Mutating a minibinder against ribosomal protein bL9

The target was large ribosomal subunit protein bL9 from Rickettsia akari.

Target sequence: MEIILIKPVRKLGKIGDMLKVADGFGRNYLLPQKLAIRATEPNKELIVKQKHEFEAKDKQIREEVEKINALIKDQKLVFIRQASDDGKLFGSVTNKEIADKLSKNVSYNISHSNIILDKQIKSTGVYTVEIRLHAELNDIVTVIVARSESEAQDYLREKKTETSEDLAESA

Starting binder sequence: GPAEEIAILILMAKYYMNRADEVMAKLRREPENSRRANEYRFELLELREKIKEAYYRIIEILANQ

Co-folded model of the target and the binder:
């Protein structure tokens, strides 16, 4: 009889191996002890069906989830802060502050733990910050730290020029 | 055992798929990019991950265990 191992069996094979075994061995040992299933057309059809159902559903969900990526990638988070003449902040911009502002903009509670930032931002400038919503969904957001709205607009103008290729790819 | 684990995982995946259908139906009734639409999209992200985990675990059991 043909069987598919669903547990490792010593000196016989590994999980997933399709094997021909003696009928008595299959009927009296492998099948009753749930070490294998029969390699019948129904069992093969089950595996193919589960794959098909998952892939069809995943495709539907992916279309909507990809709109989250576009939503987050379009975000430019502006922080107006007091800074010294050389651009050093009197404080900092933290993961929590970035998460809070992003959450407000996208109308969803994004945790500070989703913000990948090695060190707090302590200077004016333009920063690309990684957002990790889960292991397979990584996004970036632009963070602008400026002393005034005018300076922020100058940074935004410069960033728009640099990211023209990124915007074209997103579109 | 593995057969029982596979059966549970299939039921879990079906549950999450049905939840995703419900959320997508609610999402279609929302204005594009409304707060509630984005909340539904984030819920779909979580459901997608749960469905994927169940499916990959089934494949892992069938192929390797």

All structures and outcomes here were computed, and none was measured in an experiment.

The first variant put valine in place of the binder's Ile10, which lay against target Gln50, and glutamine in place of Arg35, which rested on target Ser107. Predicted affinity was essentially unchanged, and the starting design remained the current lead. Val10 still reached Gln50 and Gln35 hydrogen-bonded to Ser107, so each kept its partner.

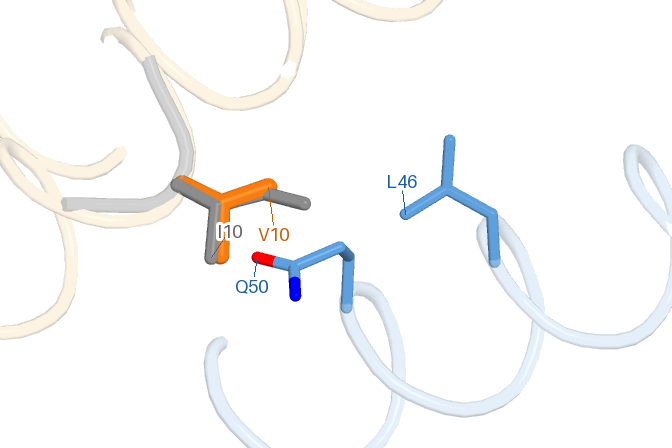
Valine in place of Ile10 near target Leu46 and Gln50, with the old side chain gray, the new one orange and target residues blue. Dashes in these pictures mark polar contacts in a single prediction; the description keeps to bonds found in a majority of the models.

Next came glutamine in place of Phe42 and methionine in place of Lys52. The phenylalanine had nestled among the target's Ile68, Val106, Tyr108 and Leu133, while the lysine lay on Phe54 and formed a salt bridge with Glu136. Predicted affinity decreased, and the pair was dropped. Gln42 retained only Tyr108, Met52 lost the bridge, and the binder's Glu46 lost a hydrogen bond to Tyr108. A polar amide probably suited that hydrophobic patch poorly, though either mutation could have contributed.

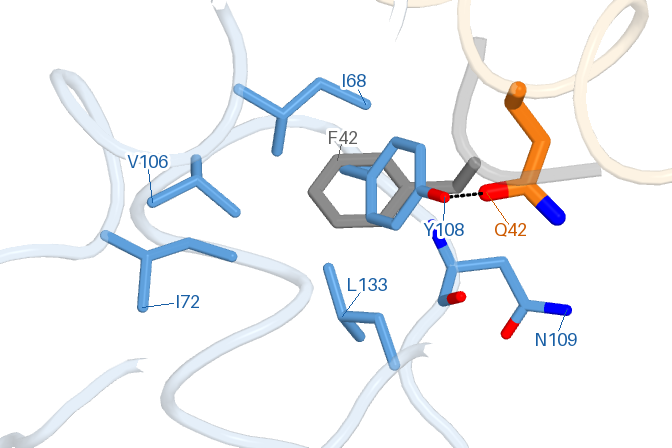
Glutamine in place of Phe42, with target Ile68, Val106, Tyr108 and Leu133.

Leucine in place of Lys52 was then combined with phenylalanine in place of Leu44, which touched target Glu64. The result was a predicted loss, so neither was kept. Phe44 reached the target's Ile61 as well as Glu64, while Leu52 held Phe54 but could not pair with Glu136. The missing charge or an awkward fit of the larger ring might have been responsible.

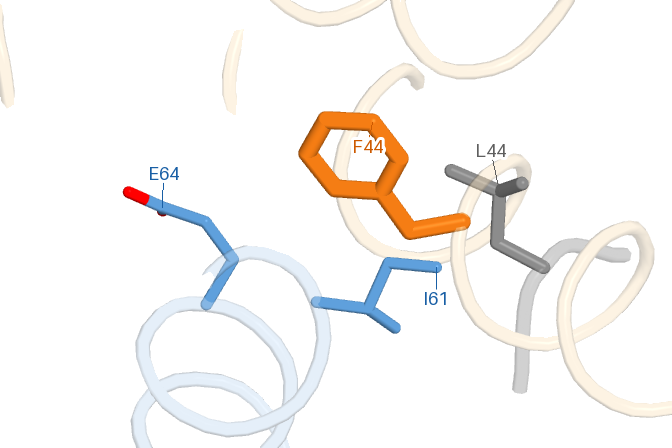
Phenylalanine in place of Leu44, with target Ile61 and Glu64.

Another variant had glycine in place of Ala20, which sat against target Ile61, and alanine in place of Glu39, which grazed target Ser107 and Tyr108. Predicted affinity held level, and the lead stood. Neither new residue made a lasting contact, and the binder's Met24 slipped off target Gln60, suggesting that these contacts contributed little.

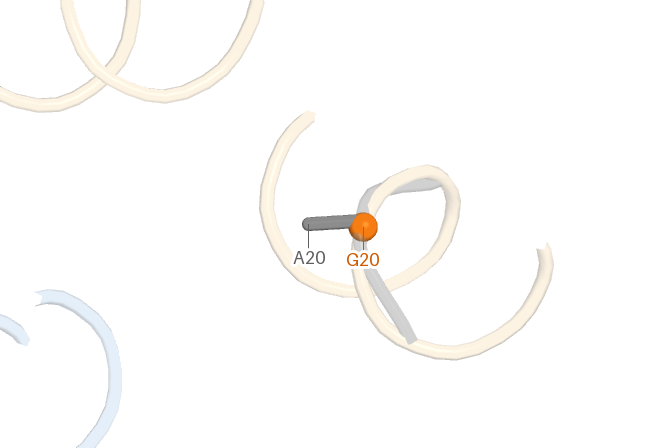
Glycine in place of Ala20, with no target residue near enough to be drawn.

The binder's Arg48 formed a salt bridge with target Asp58 and lay on Ile61, close to the like-charged Arg62. Lysine in place of Arg48 was tried with valine in place of the binder's own Ile61, which had no persistent target contact. There was no real predicted gain or loss, and neither was adopted. Lys48 kept Asp58 and picked up Glu136 as binder Lys52 let it go, so either positive side chain seemed able to serve these acids.

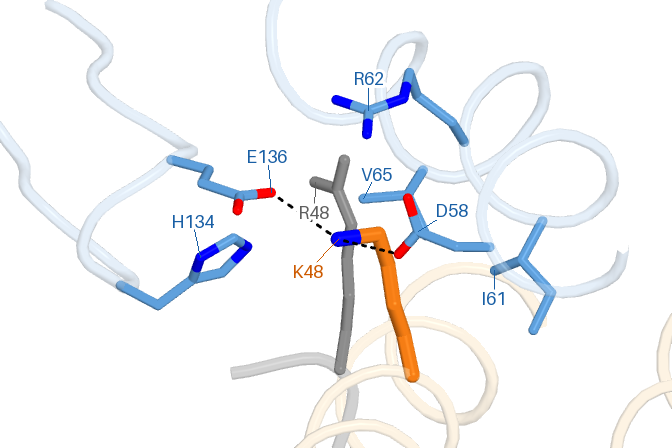
Lysine in place of Arg48, with target Asp58, Ile61, Arg62 and Glu136.

Lysine in place of Ala13, which had no regular hold on the target, came with methionine in place of Phe42, the occupant of the hydrophobic patch. Predicted affinity increased, and this variant became the current lead. Lys13 hydrogen-bonded to target Gln50 and formed a salt bridge with Glu53. Met42 kept the target's Ile68, Tyr108 and Leu133, exchanging Val106 for Leu137. Nearby, the binder's Asn33 and Asn38 gained hydrogen bonds to target Ser107, although Arg35 lost its packing there and Glu46 its bond to Tyr108. The added charge pair and a flexible hydrophobic side chain were both plausible causes, and could not be separated.

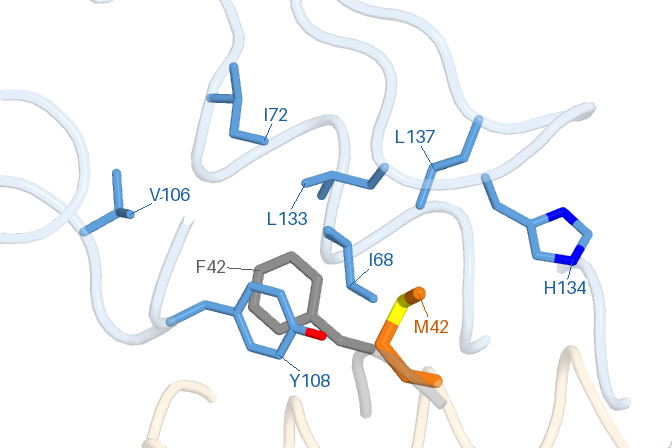
Methionine in place of Phe42, with target Ile68, Val106, Tyr108, Leu133 and Leu137.

On this background, arginine went in place of Leu27, which leaned on target Glu64, and histidine in place of Arg28, which had no stable contact. Predicted affinity hardly moved, and both were set aside. Arg27 formed a salt bridge with Glu64, which His28 only brushed. The binder's Arg41 already paired with that glutamate in the lead, so another positive partner may have had little to add.

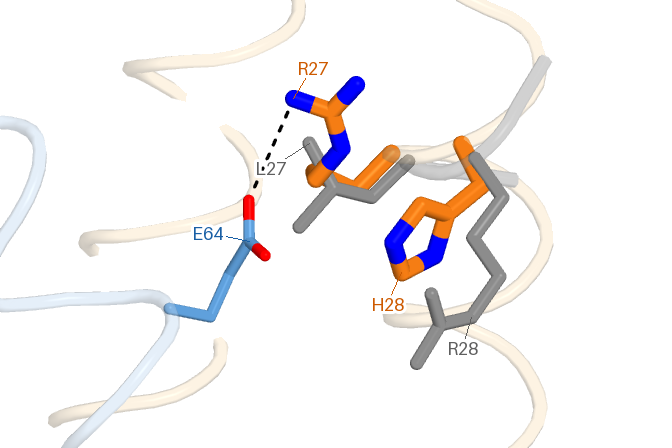
Arginine in place of Leu27 and histidine in place of Arg28, with target Glu64.

The binder's Asn38 hydrogen-bonded to the backbone of target Ser107 and lay against Tyr108. Leucine in place of Asn38 was paired with methionine in place of Lys52, still the partner of target Phe54 and Glu136. With predicted affinity about the same, the lead was retained. Leu38 traded the hydrogen bond for packing against the target's Ile68, Leu71 and Val106, and Met52 again lost the salt bridge. Either that bridge was dispensable here or the new packing made up for it.

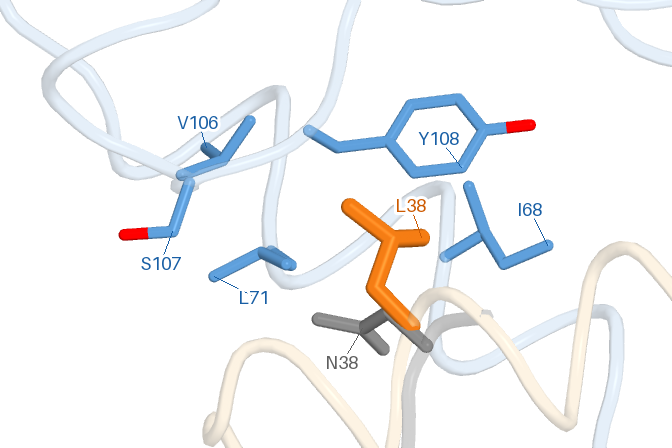
Leucine in place of Asn38, with target Ile68, Leu71, Val106, Ser107 and Tyr108.

Methionine in place of Arg41 was tested alongside tyrosine in place of Glu46. The arginine had held target Glu64 by a salt bridge and a hydrogen bond to its backbone, while lying along Lys67 and Ile68; the glutamate only skimmed target His134. This brought a predicted loss, and the variant was discarded. Met41 touched the target's Val65 and Ile68, Tyr46 found no consistent partner, and binder Met42 came off Ile68. Losing the arginine's polar grip seemed the likelier cause, even though binder Arg28 took up a bridge to Glu64.

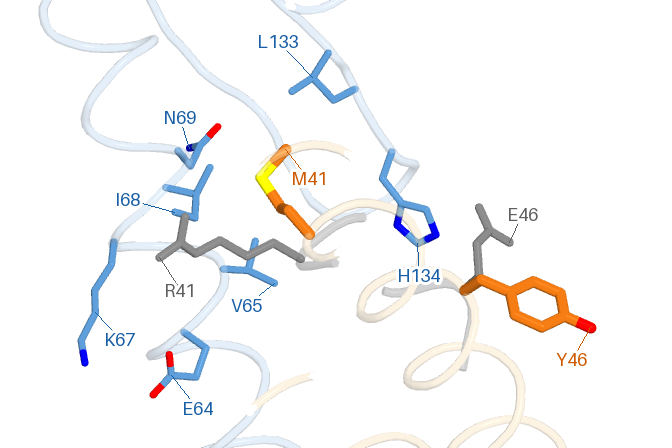
Methionine in place of Arg41 and tyrosine in place of Glu46, with target Glu64, Val65, Ile68 and His134.

Then came phenylalanine in place of Met24, which covered target Gln60 and Ile61, and aspartate in place of Glu49, which rested on target His134 near the like-charged Glu136. The pair gave a predicted gain and was carried forward as the current lead. Phe24 extended its packing to Glu64, and Asp49 hydrogen-bonded to His134 while remaining near Glu136. The ring may have covered the target helix better, or the shorter acid may have met the histidine at a better distance.

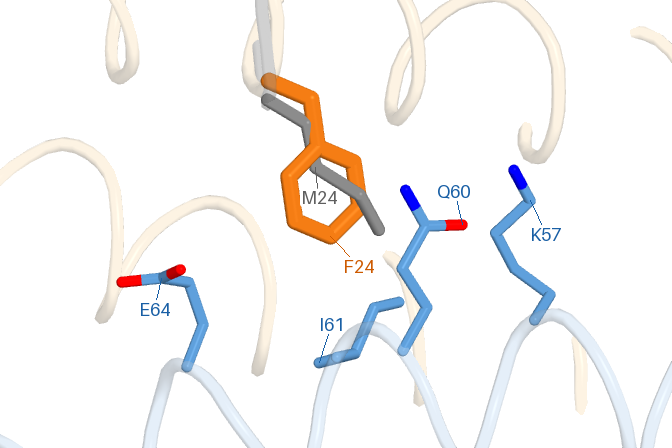
Phenylalanine in place of Met24, with target Lys57, Gln60, Ile61 and Glu64.

Serine in place of Ile59, which packed against the target's Ile6, Ile15 and Ile47, was combined with glutamine in place of Arg35, now only loosely beside target Ser107, Tyr108 and Asn109. Predicted affinity stayed level, leaving the lead as it was. Gln35 remained peripheral, and Ser59 scarcely reached the isoleucines. The contacts did not explain why giving up that hydrophobic packing cost so little.

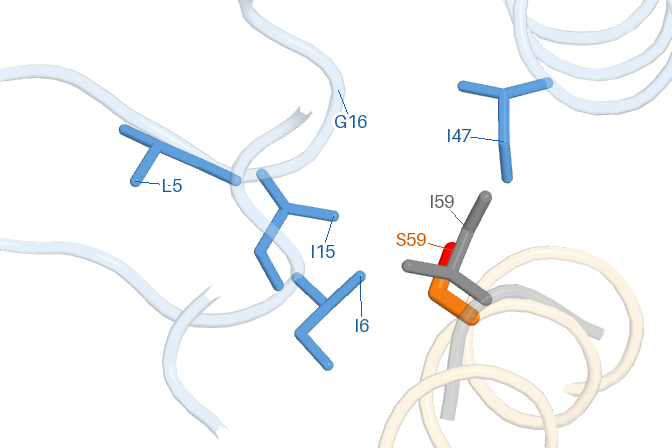
Serine in place of Ile59, with target Ile6, Ile15 and Ile47.

A further variant carried isoleucine in place of Asn38, the hydrogen-bond partner of target Ser107, and valine in place of Leu62, which touched target Leu46 and Ile47. It made little difference to predicted affinity and was not kept. Ile38 lay against the target's Leu71 and Tyr108, and Val62 against Asn43 and Ile47. As with leucine, hydrophobic contact at position 38 appeared able to stand in for the hydrogen bond.

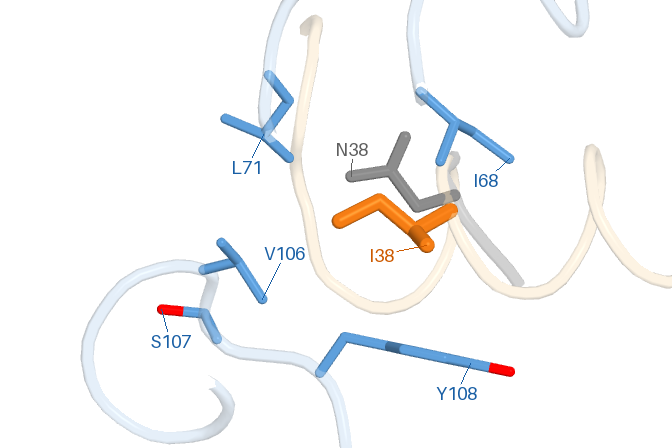
Isoleucine in place of Asn38, with target Ile68, Leu71, Ser107 and Tyr108.

Glycine in place of that same Asn38 came with glutamate in place of Arg48, which in the current lead bridged both Asp58 and Glu136 of the target. Predicted affinity decreased, and the lead stayed. Glu48 paired with target Arg62 but put a negative charge beside Asp58. Gly38 made only a glancing contact with target Tyr108, and binder Met42 withdrew from target Leu133 and Leu137. Charge reversal between acids was a likely cause, though glycine, which removes side-chain packing and tends to loosen helices, could have shared the blame.

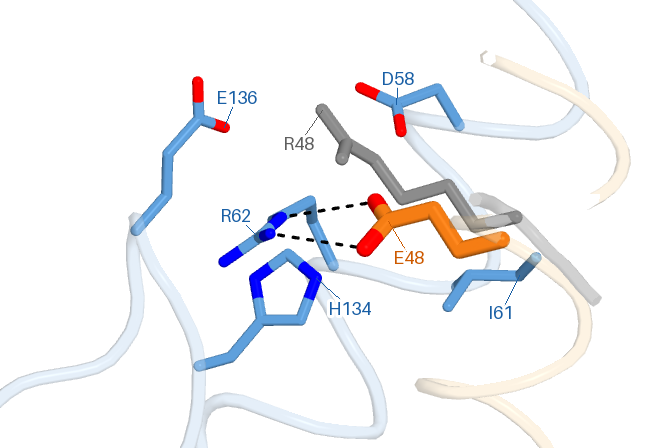
Glutamate in place of Arg48, with target Asp58, Ile61, Arg62 and Glu136.

Phenylalanine in place of Tyr55, whose ring lay on the target's Gln50, Lys51 and Phe54, was tried with glutamine in place of the loosely engaged Arg35. No appreciable change in predicted affinity followed, and neither was taken up. Phe55 kept the same partners and Gln35 just grazed target Ser107, suggesting that the tyrosine hydroxyl added little.

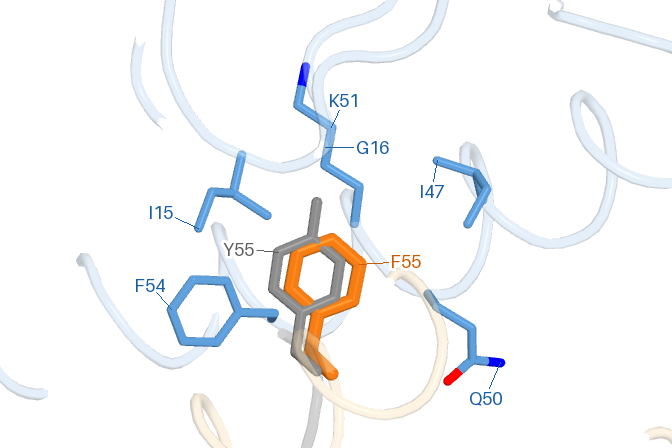
Phenylalanine in place of Tyr55, with target Gln50, Lys51 and Phe54.

Phenylalanine in place of Tyr55 was also paired with isoleucine in place of Met17, which spanned target Glu53 and Lys57. Predicted affinity was again comparable, so the lead was unchanged. Phe55 packed as before, while the shorter Ile17 reached only Lys57, implying that the contact with Glu53 from this position was minor.

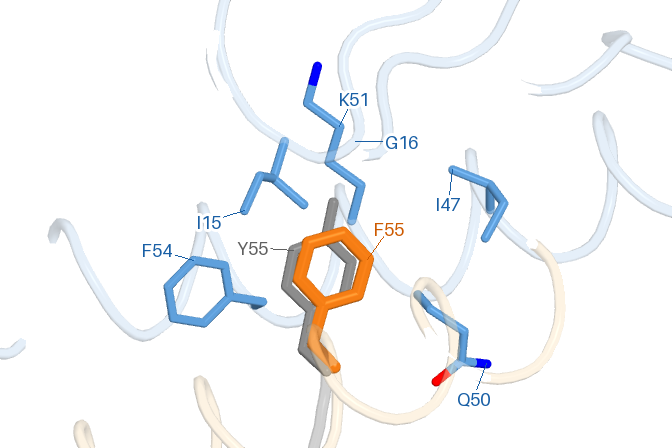
Phenylalanine in place of Tyr55, with target Ile15, Gln50, Lys51 and Phe54.

The same mutation at Tyr55 then accompanied valine in place of the binder's Ile61, which still had no lasting target contact. This gave neither a predicted gain nor a loss, and was not carried forward. Val61 stayed out of the interface and Phe55 preserved the ring's contacts, the clearest indication that the hydroxyl was expendable.

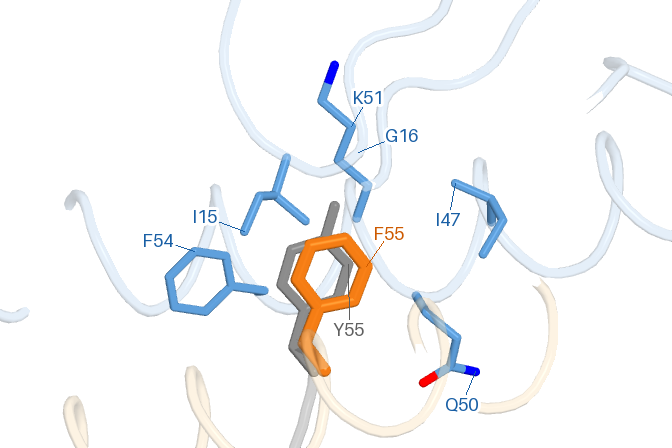
Phenylalanine in place of Tyr55, with target Ile47, Gln50, Lys51 and Phe54.

Tyrosine in place of Ile10, the neighbor of target Gln50, was combined with threonine in place of Phe24, which covered target Gln60, Ile61 and Glu64. Predicted affinity remained about where it was, and the lead held. Tyr10 only brushed Gln50 and Thr24 lost hold of the target, while the binder's Asp49, Tyr55 and Ile58 picked up packing. The ring at 24 therefore seemed replaceable, hinting that Asp49 mattered in the earlier gain, though compensation could not be excluded.

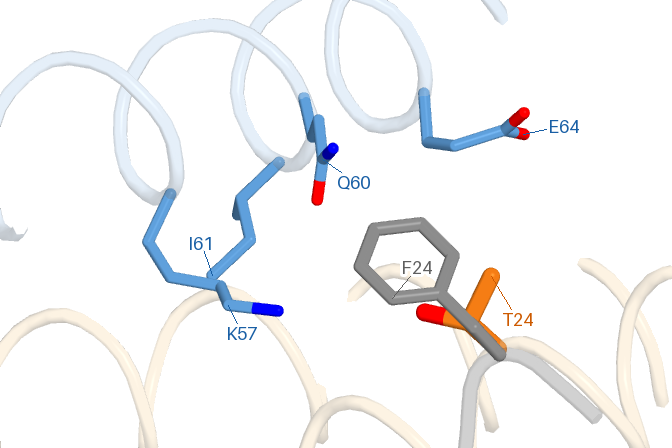
Threonine in place of Phe24, with target Gln60, Ile61 and Glu64.

The best design overall carried Lys13, Phe24, Met42 and Asp49. It showed a large predicted gain in affinity over the start, and its interface was modelled with confidence.

Final binder sequence: GPAEEIAILILMKKYYMNRADEVFAKLRREPENSRRANEYRMELLELRDKIKEAYYRIIEILANQ

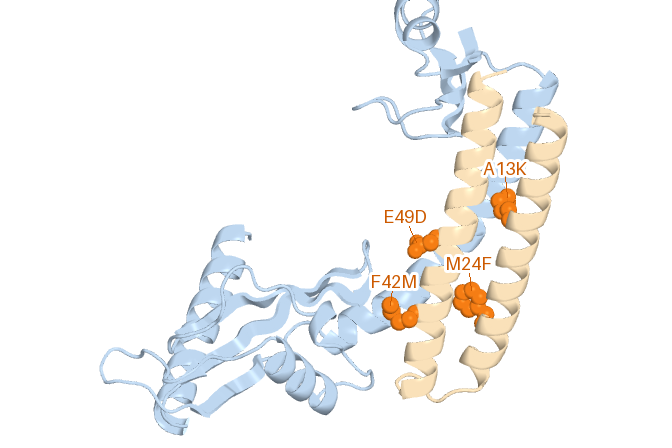
The whole final complex, with the target pale blue, the binder pale orange and side chains that differ from the start as orange spheres.

For this target, the predictions favored hydrophobic packing flanked by positive side chains, mostly from the binder's second helix. Binder position 42 suited a hydrophobic residue, methionine in the best design, against target Ile68, Tyr108, Leu133 and Leu137. Position 55 took either tyrosine or phenylalanine against target Phe54. The binder's Leu45 also packed on target Val65, His134 and Leu137, but was never varied.

The favored charges were arginine at binder position 41 for target Glu64, arginine or lysine at 48 for Asp58 and Glu136, and lysine at 13 for Gln50 and Glu53. Aspartate at 49, facing target His134, and phenylalanine at 24 arrived together in a predicted gain. Lysine at 52 was the cautious choice, although methionine was tolerated alongside Leu38. Position 38 accepted a hydrogen-bonding or a hydrophobic side chain, and 10, 35 and 59 were permissive.

The predictions argued against a polar residue at binder position 42, an acid at 48 and removal of the arginine at 41, and less clearly against glycine at 38, phenylalanine at 44 and leucine at 52. Because every variant carried a pair of mutations, each of these preferences remained an inference.